Biochemist: The target is a bacterial DUF4160 domain-containing protein, and the binder is an antibody Fv with a heavy and a light chain, each numbered sequentially from its first residue. Structures and binding effects alike are computed, not measured: a structure prediction model builds each complex, and the effect is judged from how it scores the interface.
Target sequence: MPTVLRKNGFRFHFYFADEFEPPHIHVEKGGNGCKFWLQPIGLSRNEGFKQHELNKIYHIIEENHGQLLAAWRTRFGHL
Starting antibody: VH: QVQLQQPGAELVKPGASVKLSCKASGYTGGMPYIHWVKQRPGHGLEWIGEISLKRGGANYNEKIQKKATLTADKSSSTAFMQLSSLTSEDSAVYYCARDDHTPPFDVWGAGTTVTVSS VL: DILLTQSPAILSVSPGERVSFSCRASQSVINILHWYQQRTNGSPRLLIKYAKYLASGIPSRFSGSGSGTDFTLSINSVESEDIANYYCQQYFGFRATFGSGTKLEIK
The first mutant combines heavy Tyr33 to Val with light Phe92 to Gln. How does it fare?

Structural biologist: It shows a large predicted loss, so the starting antibody remains the baseline. There, heavy Tyr33 in CDR-H1 packs against target Arg45 and Glu47 and hydrogen-bonds to Glu47. Light Phe92 in CDR-L3 packs on target Trp37 and Pro40, and its backbone hydrogen-bonds to Trp37. The mutant's pose is too uncertain to read new contacts from. Both mutations remove an aromatic ring, which may be the problem, but the two effects can't be separated.

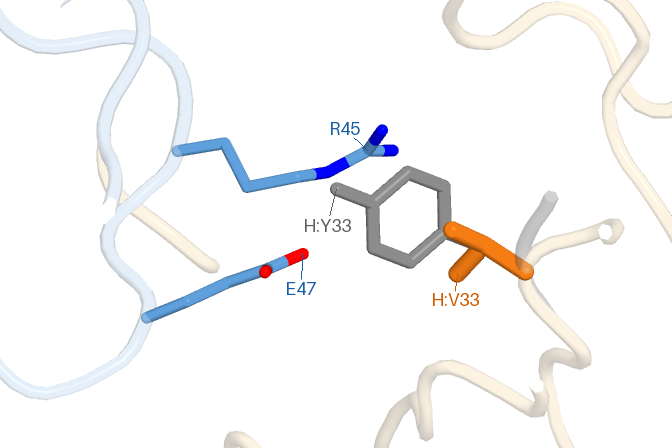
Heavy Tyr33 (gray) to Val (orange), with the mutant laid onto the earlier design's pose and target Arg45 and Glu47 in blue. These views use one predicted model apiece and draw its polar contacts as dashes; the text follows the consensus of the predictions, so the two can differ.

Biochemist: What about heavy Tyr33 to Glu together with light Tyr53 to Gln?

Structural biologist: Predicted binding is essentially unchanged, and the baseline stays. Heavy Glu33 now sits near target Glu47, a like charge, where Tyr33 had packed and hydrogen-bonded. Light residue 53, in CDR-L2, packs on target Phe20 as either Tyr or Gln. Heavy Asn59 also loses its hydrogen bond to the backbone of target Asn46. These contacts would suggest a loss, so they don't explain the neutral result.

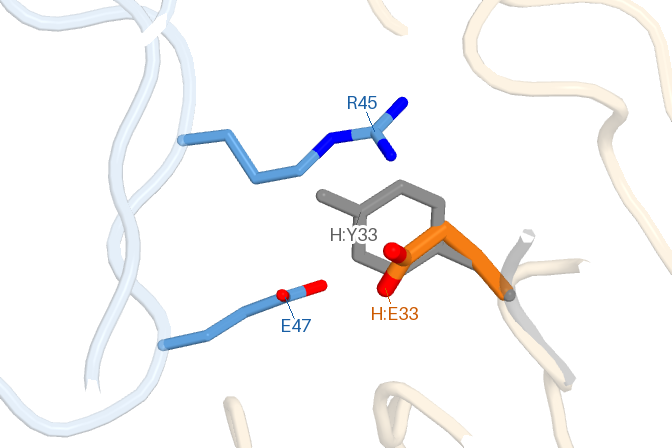
Heavy Tyr33 to Glu beside target Arg45 and Glu47, with the old binder laid onto the new pose.

Biochemist: The next mutant changes two CDR-L2 residues, light Tyr50 to Phe and light Tyr53 to Phe.

Structural biologist: The calculation sees no real difference, so neither mutation is carried forward. Phe50 still packs on target Asp18, Phe20 and Glu21, though it no longer reaches Pro22, and Phe53 still packs on Phe20. The aromatic rings probably do most of the work here, since removing both hydroxyls costs little.

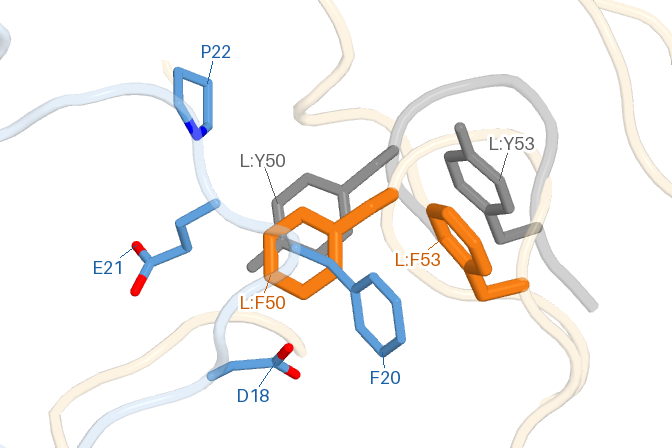
Light Tyr50 to Phe and light Tyr53 to Phe near target Asp18, Phe20, Glu21 and Pro22.

Biochemist: Then heavy Arg55 to His, paired with heavy His101 to Met?

Structural biologist: Strongly disfavored; the baseline holds. Arg55, in CDR-H2, forms salt bridges with target Glu28 and Glu47, while His101, in CDR-H3, packs on and hydrogen-bonds to target Tyr15. The mutant gives no reliable pose. His is shorter than Arg and often uncharged, so it is a weaker partner for two acidic residues, but Met101 may share the blame.

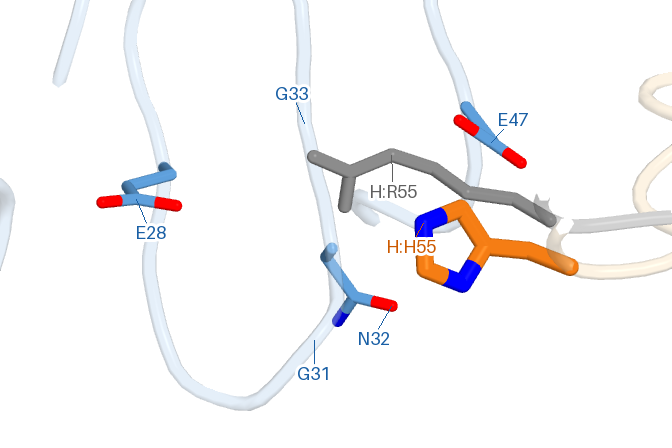
Heavy Arg55 to His, with target Glu28, Gly31, Asn32, Gly33 and Glu47.

Biochemist: Now heavy Tyr33 to Phe with heavy Gly57 to Val.

Structural biologist: This brings a large predicted gain, and the mutant becomes the new baseline. Phe33 keeps the packing on target Arg45 and Glu47 but gives up the hydrogen bond to Glu47. Gly57, in CDR-H2, had no steady contact, whereas Val57 packs on Glu47. Heavy Ser52 also gains a hydrogen bond to Glu47, and heavy Pro103 now packs on target Glu21. The added nonpolar surface probably helps, though the pair can't be split.

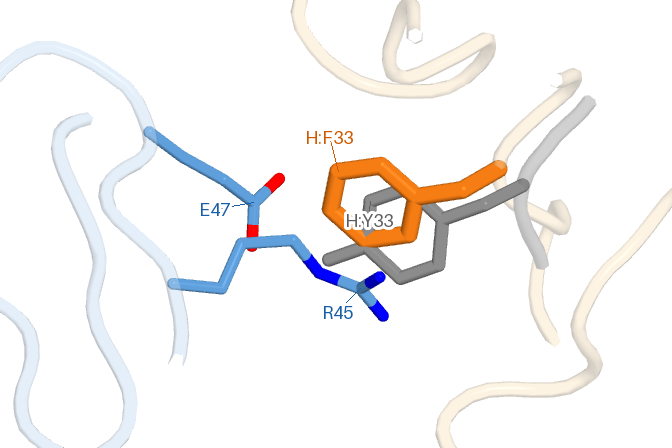
Heavy Tyr33 to Phe, shown with target Arg45 and Glu47.

Biochemist: With Phe33 and Val57 in place, what do heavy Arg55 to Phe and light Tyr53 to Asn do?

Structural biologist: Predicted binding is sharply reduced, so both are dropped. In this baseline, Arg55 has a salt bridge with target Glu47 and a hydrogen bond to the backbone of Gly31, and light Tyr53 packs on Phe20. No dependable pose emerges for the mutant. Phe can't replace Arg's positive charge, a likely cause, yet losing the Tyr53 ring could matter too.

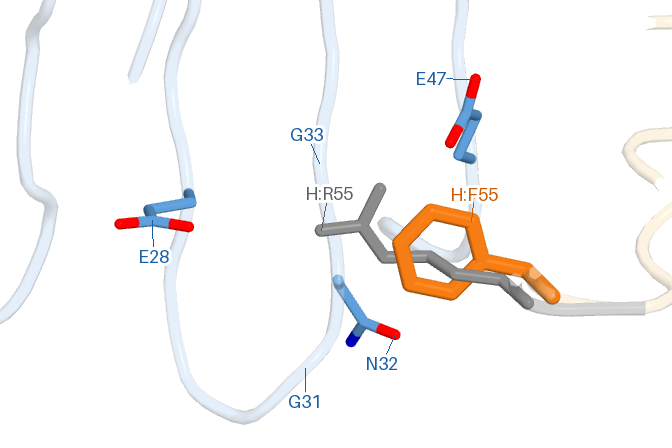
Heavy Arg55 to Phe, with target Glu28, Gly31, Asn32, Gly33 and Glu47.

Biochemist: Next, heavy Leu53 to Met and light Phe92 to Tyr.

Structural biologist: The calculation favors this mutant by a clear margin, and it becomes the baseline. Heavy residue 53, in CDR-H2, has no steady target contact as Leu or Met. Light Tyr92 keeps both the packing on target Trp37 and the hydrogen bond from its own backbone. Heavy Ser52 now packs on Glu47 as well. With the direct contacts so similar, the source of the gain is unclear.

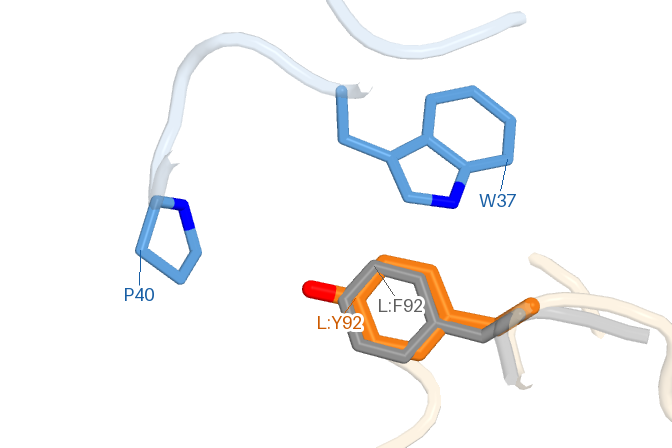
Light Phe92 to Tyr, drawn with target Trp37 and Pro40.

Biochemist: What happens in CDR-H3 with heavy Thr102 to Ser and heavy Pro103 to Asn?

Structural biologist: A large predicted loss; the baseline is kept. Thr102 packs on target Asp18, and Ser102 hydrogen-bonds to it instead. Pro103 packs on Glu21, but Asn103 has no steady contact. Elsewhere, heavy Glu50 loses its salt bridge with target Arg45, and light Tyr50 no longer packs on Asp18. The lost packing and charge pairing plausibly outweigh the new hydrogen bond.

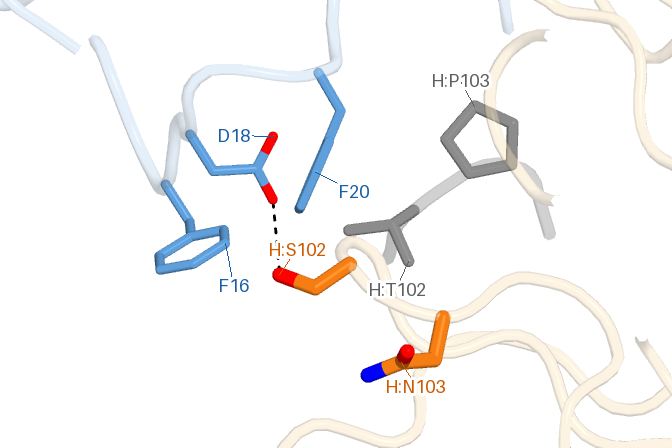
Heavy Thr102 to Ser and heavy Pro103 to Asn near target Phe16, Asp18 and Phe20, with the old binder laid onto the new pose.

Biochemist: Consider heavy Met31 to Asp with light Ile32 to Val.

Structural biologist: Predicted binding barely moves, and the baseline stands. Heavy residue 31, in CDR-H1, lacks a steady target contact before and after. Light residue 32, in CDR-L1, packs on target Pro22 and Trp37 as Ile or Val. Both are nonpolar and similar in shape, which fits the flat result.

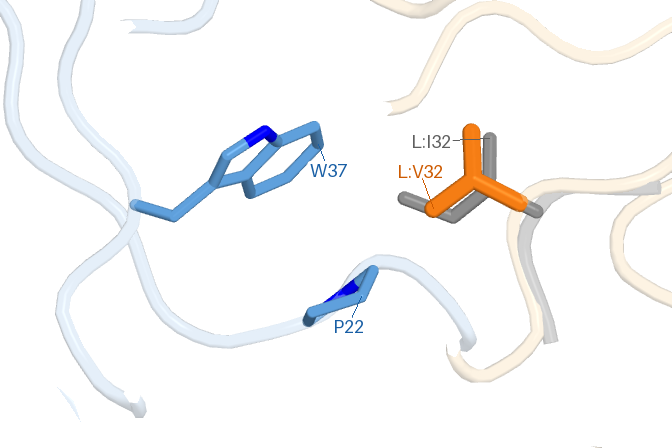
Light Ile32 to Val, facing target Pro22 and Trp37.

Biochemist: And heavy Val57 to Asn, combined with light Tyr91 to Gln?

Structural biologist: This mutant is heavily disfavored and goes no further. Val57 packs on target Glu47 and Gly48; Asn57 keeps only Glu47. In CDR-L3, Tyr91 packs on and hydrogen-bonds to target Arg45, while Gln91 makes only slight contact with Arg45 and Trp37. Both positions lose packing, a probable reason for the drop, but their shares are unknown.

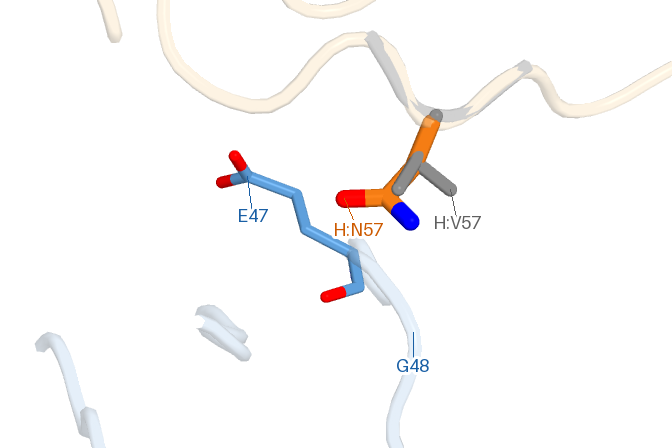
Heavy Val57 to Asn, with target Glu47 and Gly48.

Biochemist: Position 55 comes up again: heavy Arg55 to Tyr, alongside light Tyr91 to Lys.

Structural biologist: There is a plain predicted loss, leaving the baseline as it was. Tyr55 packs on target Gly31 and Glu47 but loses Arg55's salt bridges with Glu28 and Glu47 and its hydrogen bond to the Gly31 backbone. Light Lys91 hydrogen-bonds to the backbone of target Ser44, yet it places a positive charge near Arg45. Unfavorable charge changes at both sites are the likely reason.

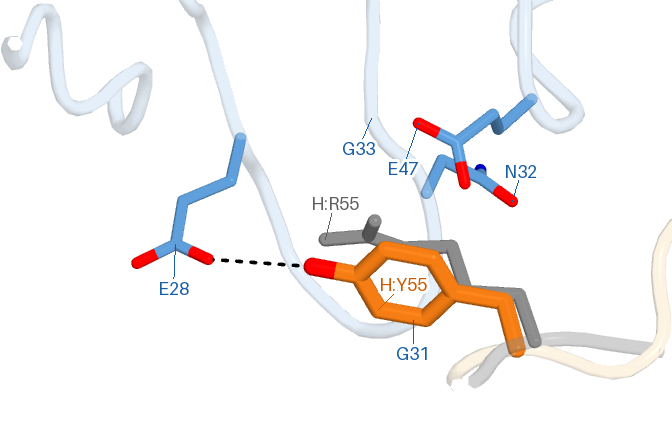
Heavy Arg55 to Tyr, among target Glu28, Gly31, Asn32, Gly33 and Glu47.

Biochemist: How does heavy Phe33 to Asn with light Ile32 to Leu compare?

Structural biologist: Far worse by prediction, so the baseline survives. Phe33 packs on target Arg45 and Glu47, whereas Asn33 has only a hydrogen bond to Glu47. Light Leu32 keeps Ile32's packing on Pro22 and Trp37. The contacts therefore point toward the lost ring at heavy 33, although Leu32 isn't tested alone.

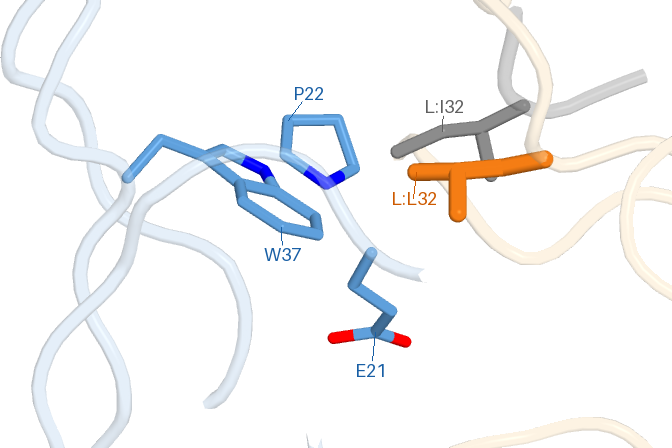
Light Ile32 to Leu, with target Glu21, Pro22 and Trp37.

Biochemist: Take light Ile32 to Val again, this time with light Phe94 to Val.

Structural biologist: Predicted binding is clearly improved, and both mutations enter the baseline. Val32 still packs on target Pro22 and Trp37, and Val94, in CDR-L3, still packs on Leu43 as Phe94 did. The contacts don't show why the mutant scores better, and the gain belongs to the pair.

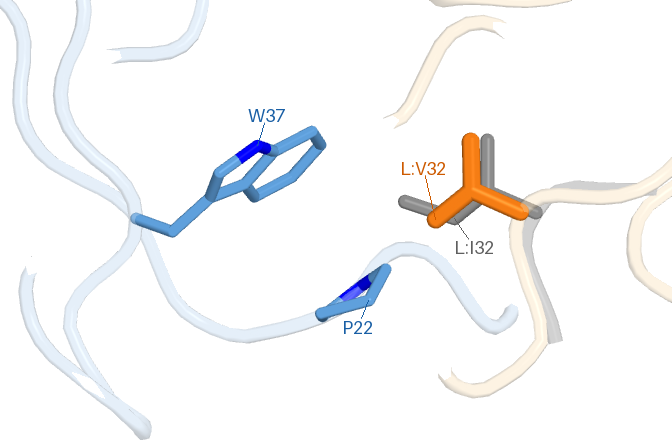
Light Ile32 to Val beside target Pro22 and Trp37.

Biochemist: From that baseline, try light Ile30 to Thr and light Val94 to Thr.

Structural biologist: No meaningful change is predicted, so neither is adopted. Light residue 30, in CDR-L1, makes only marginal contact: Ile30 with target Gln39 and Pro40, Thr30 with Pro22 and Gln39. Thr94 still packs on Leu43. Thr is close to Val in size, which may be why the swap is tolerated.

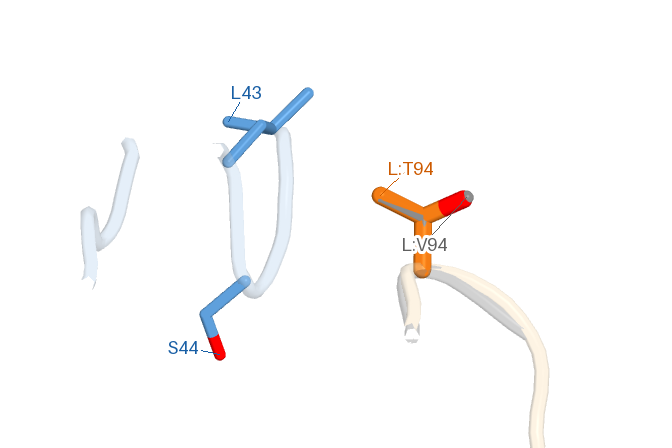
Light Val94 to Thr, with target Leu43 and Ser44.

Biochemist: What of light Asn31 to Thr and light Ala96 to Ser?

Structural biologist: The calculation disfavors this mutant, and the baseline remains. Asn31, in CDR-L1, hydrogen-bonds to the backbone of target Phe20 and packs on Pro22; Thr31 only grazes Pro22. Light residue 96 has no steady contact either way. Light Tyr50 also loses its hydrogen bond to Asp18, and heavy Thr102 and Pro103 lose their packing. Losing Asn31's contacts is the likeliest cause.

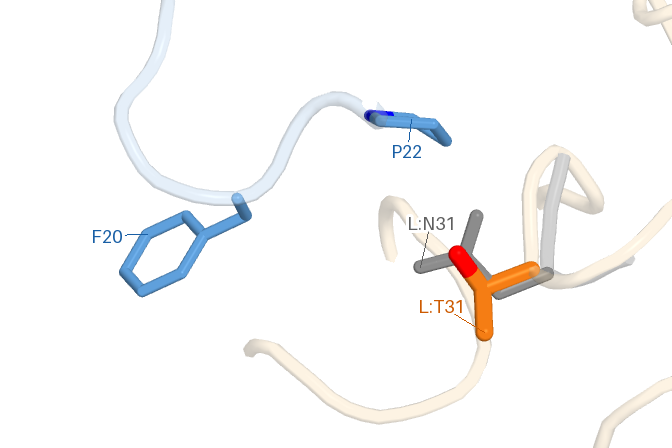
Light Asn31 to Thr, with target Phe20 and Pro22.

Biochemist: And heavy Met31 to Asp with heavy Asp99 to Glu?

Structural biologist: Predicted binding stays level, so the baseline is retained. Heavy Asp31 still finds no steady contact, and Glu99, in CDR-H3, preserves Asp99's salt bridge with target Arg45. Keeping the negative charge plausibly explains the tolerance.

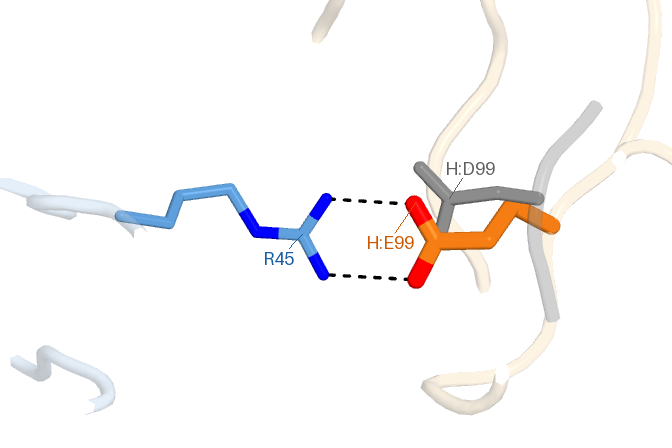
Heavy Asp99 to Glu, with target Arg45.

Biochemist: Which design comes out best overall?

Structural biologist: The baseline with heavy Phe33, Met53 and Val57 and light Val32, Tyr92 and Val94. Its predicted binding is far better than the starting antibody's.
Best design: VH: QVQLQQPGAELVKPGASVKLSCKASGYTGGMPFIHWVKQRPGHGLEWIGEISMKRGVANYNEKIQKKATLTADKSSSTAFMQLSSLTSEDSAVYYCARDDHTPPFDVWGAGTTVTVSS VL: DILLTQSPAILSVSPGERVSFSCRASQSVINVLHWYQQRTNGSPRLLIKYAKYLASGIPSRFSGSGSGTDFTLSINSVESEDIANYYCQQYYGVRATFGSGTKLEIK

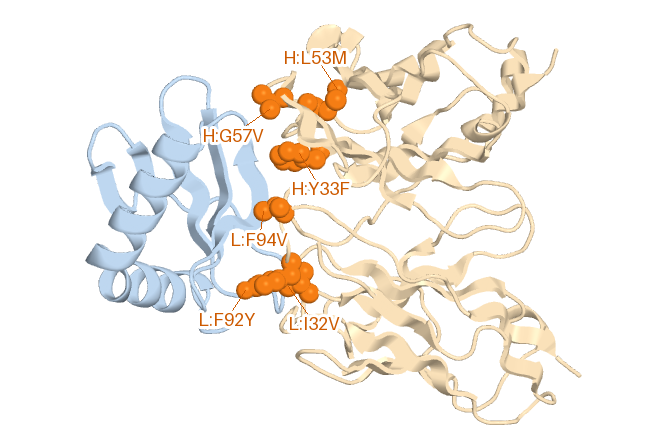
The whole final complex, target pale blue and binder pale orange, with side chains that differ from the start as orange spheres.

Biochemist: So what does this target want from a binder?

Structural biologist: The predictions favor charge matching around target Glu28, Glu47 and Arg45. Heavy 55 should stay Arg: His, Phe and Tyr all score worse, though each came with a second mutation. Heavy 50 and 99 should be acidic to pair with Arg45, and Glu serves as well as Asp at 99. Heavy 33 does best as Phe, with Val57 beside it; Val and Asn at 33 accompany large losses, while Glu is unexpectedly neutral.

On the light chain, keep an aromatic residue at 92 against Trp37, and Tyr at 91 near Arg45, avoiding Lys or Gln there. Position 50 accepts Tyr or Phe. Small nonpolar Val suits 32 and 94, with Thr also tolerated at 94. Asn31 looks worth keeping for its hydrogen bond to the Phe20 backbone, as do heavy Thr102 and Pro103 for their packing. Most of these mutations were paired, so the lessons about single positions remain tentative.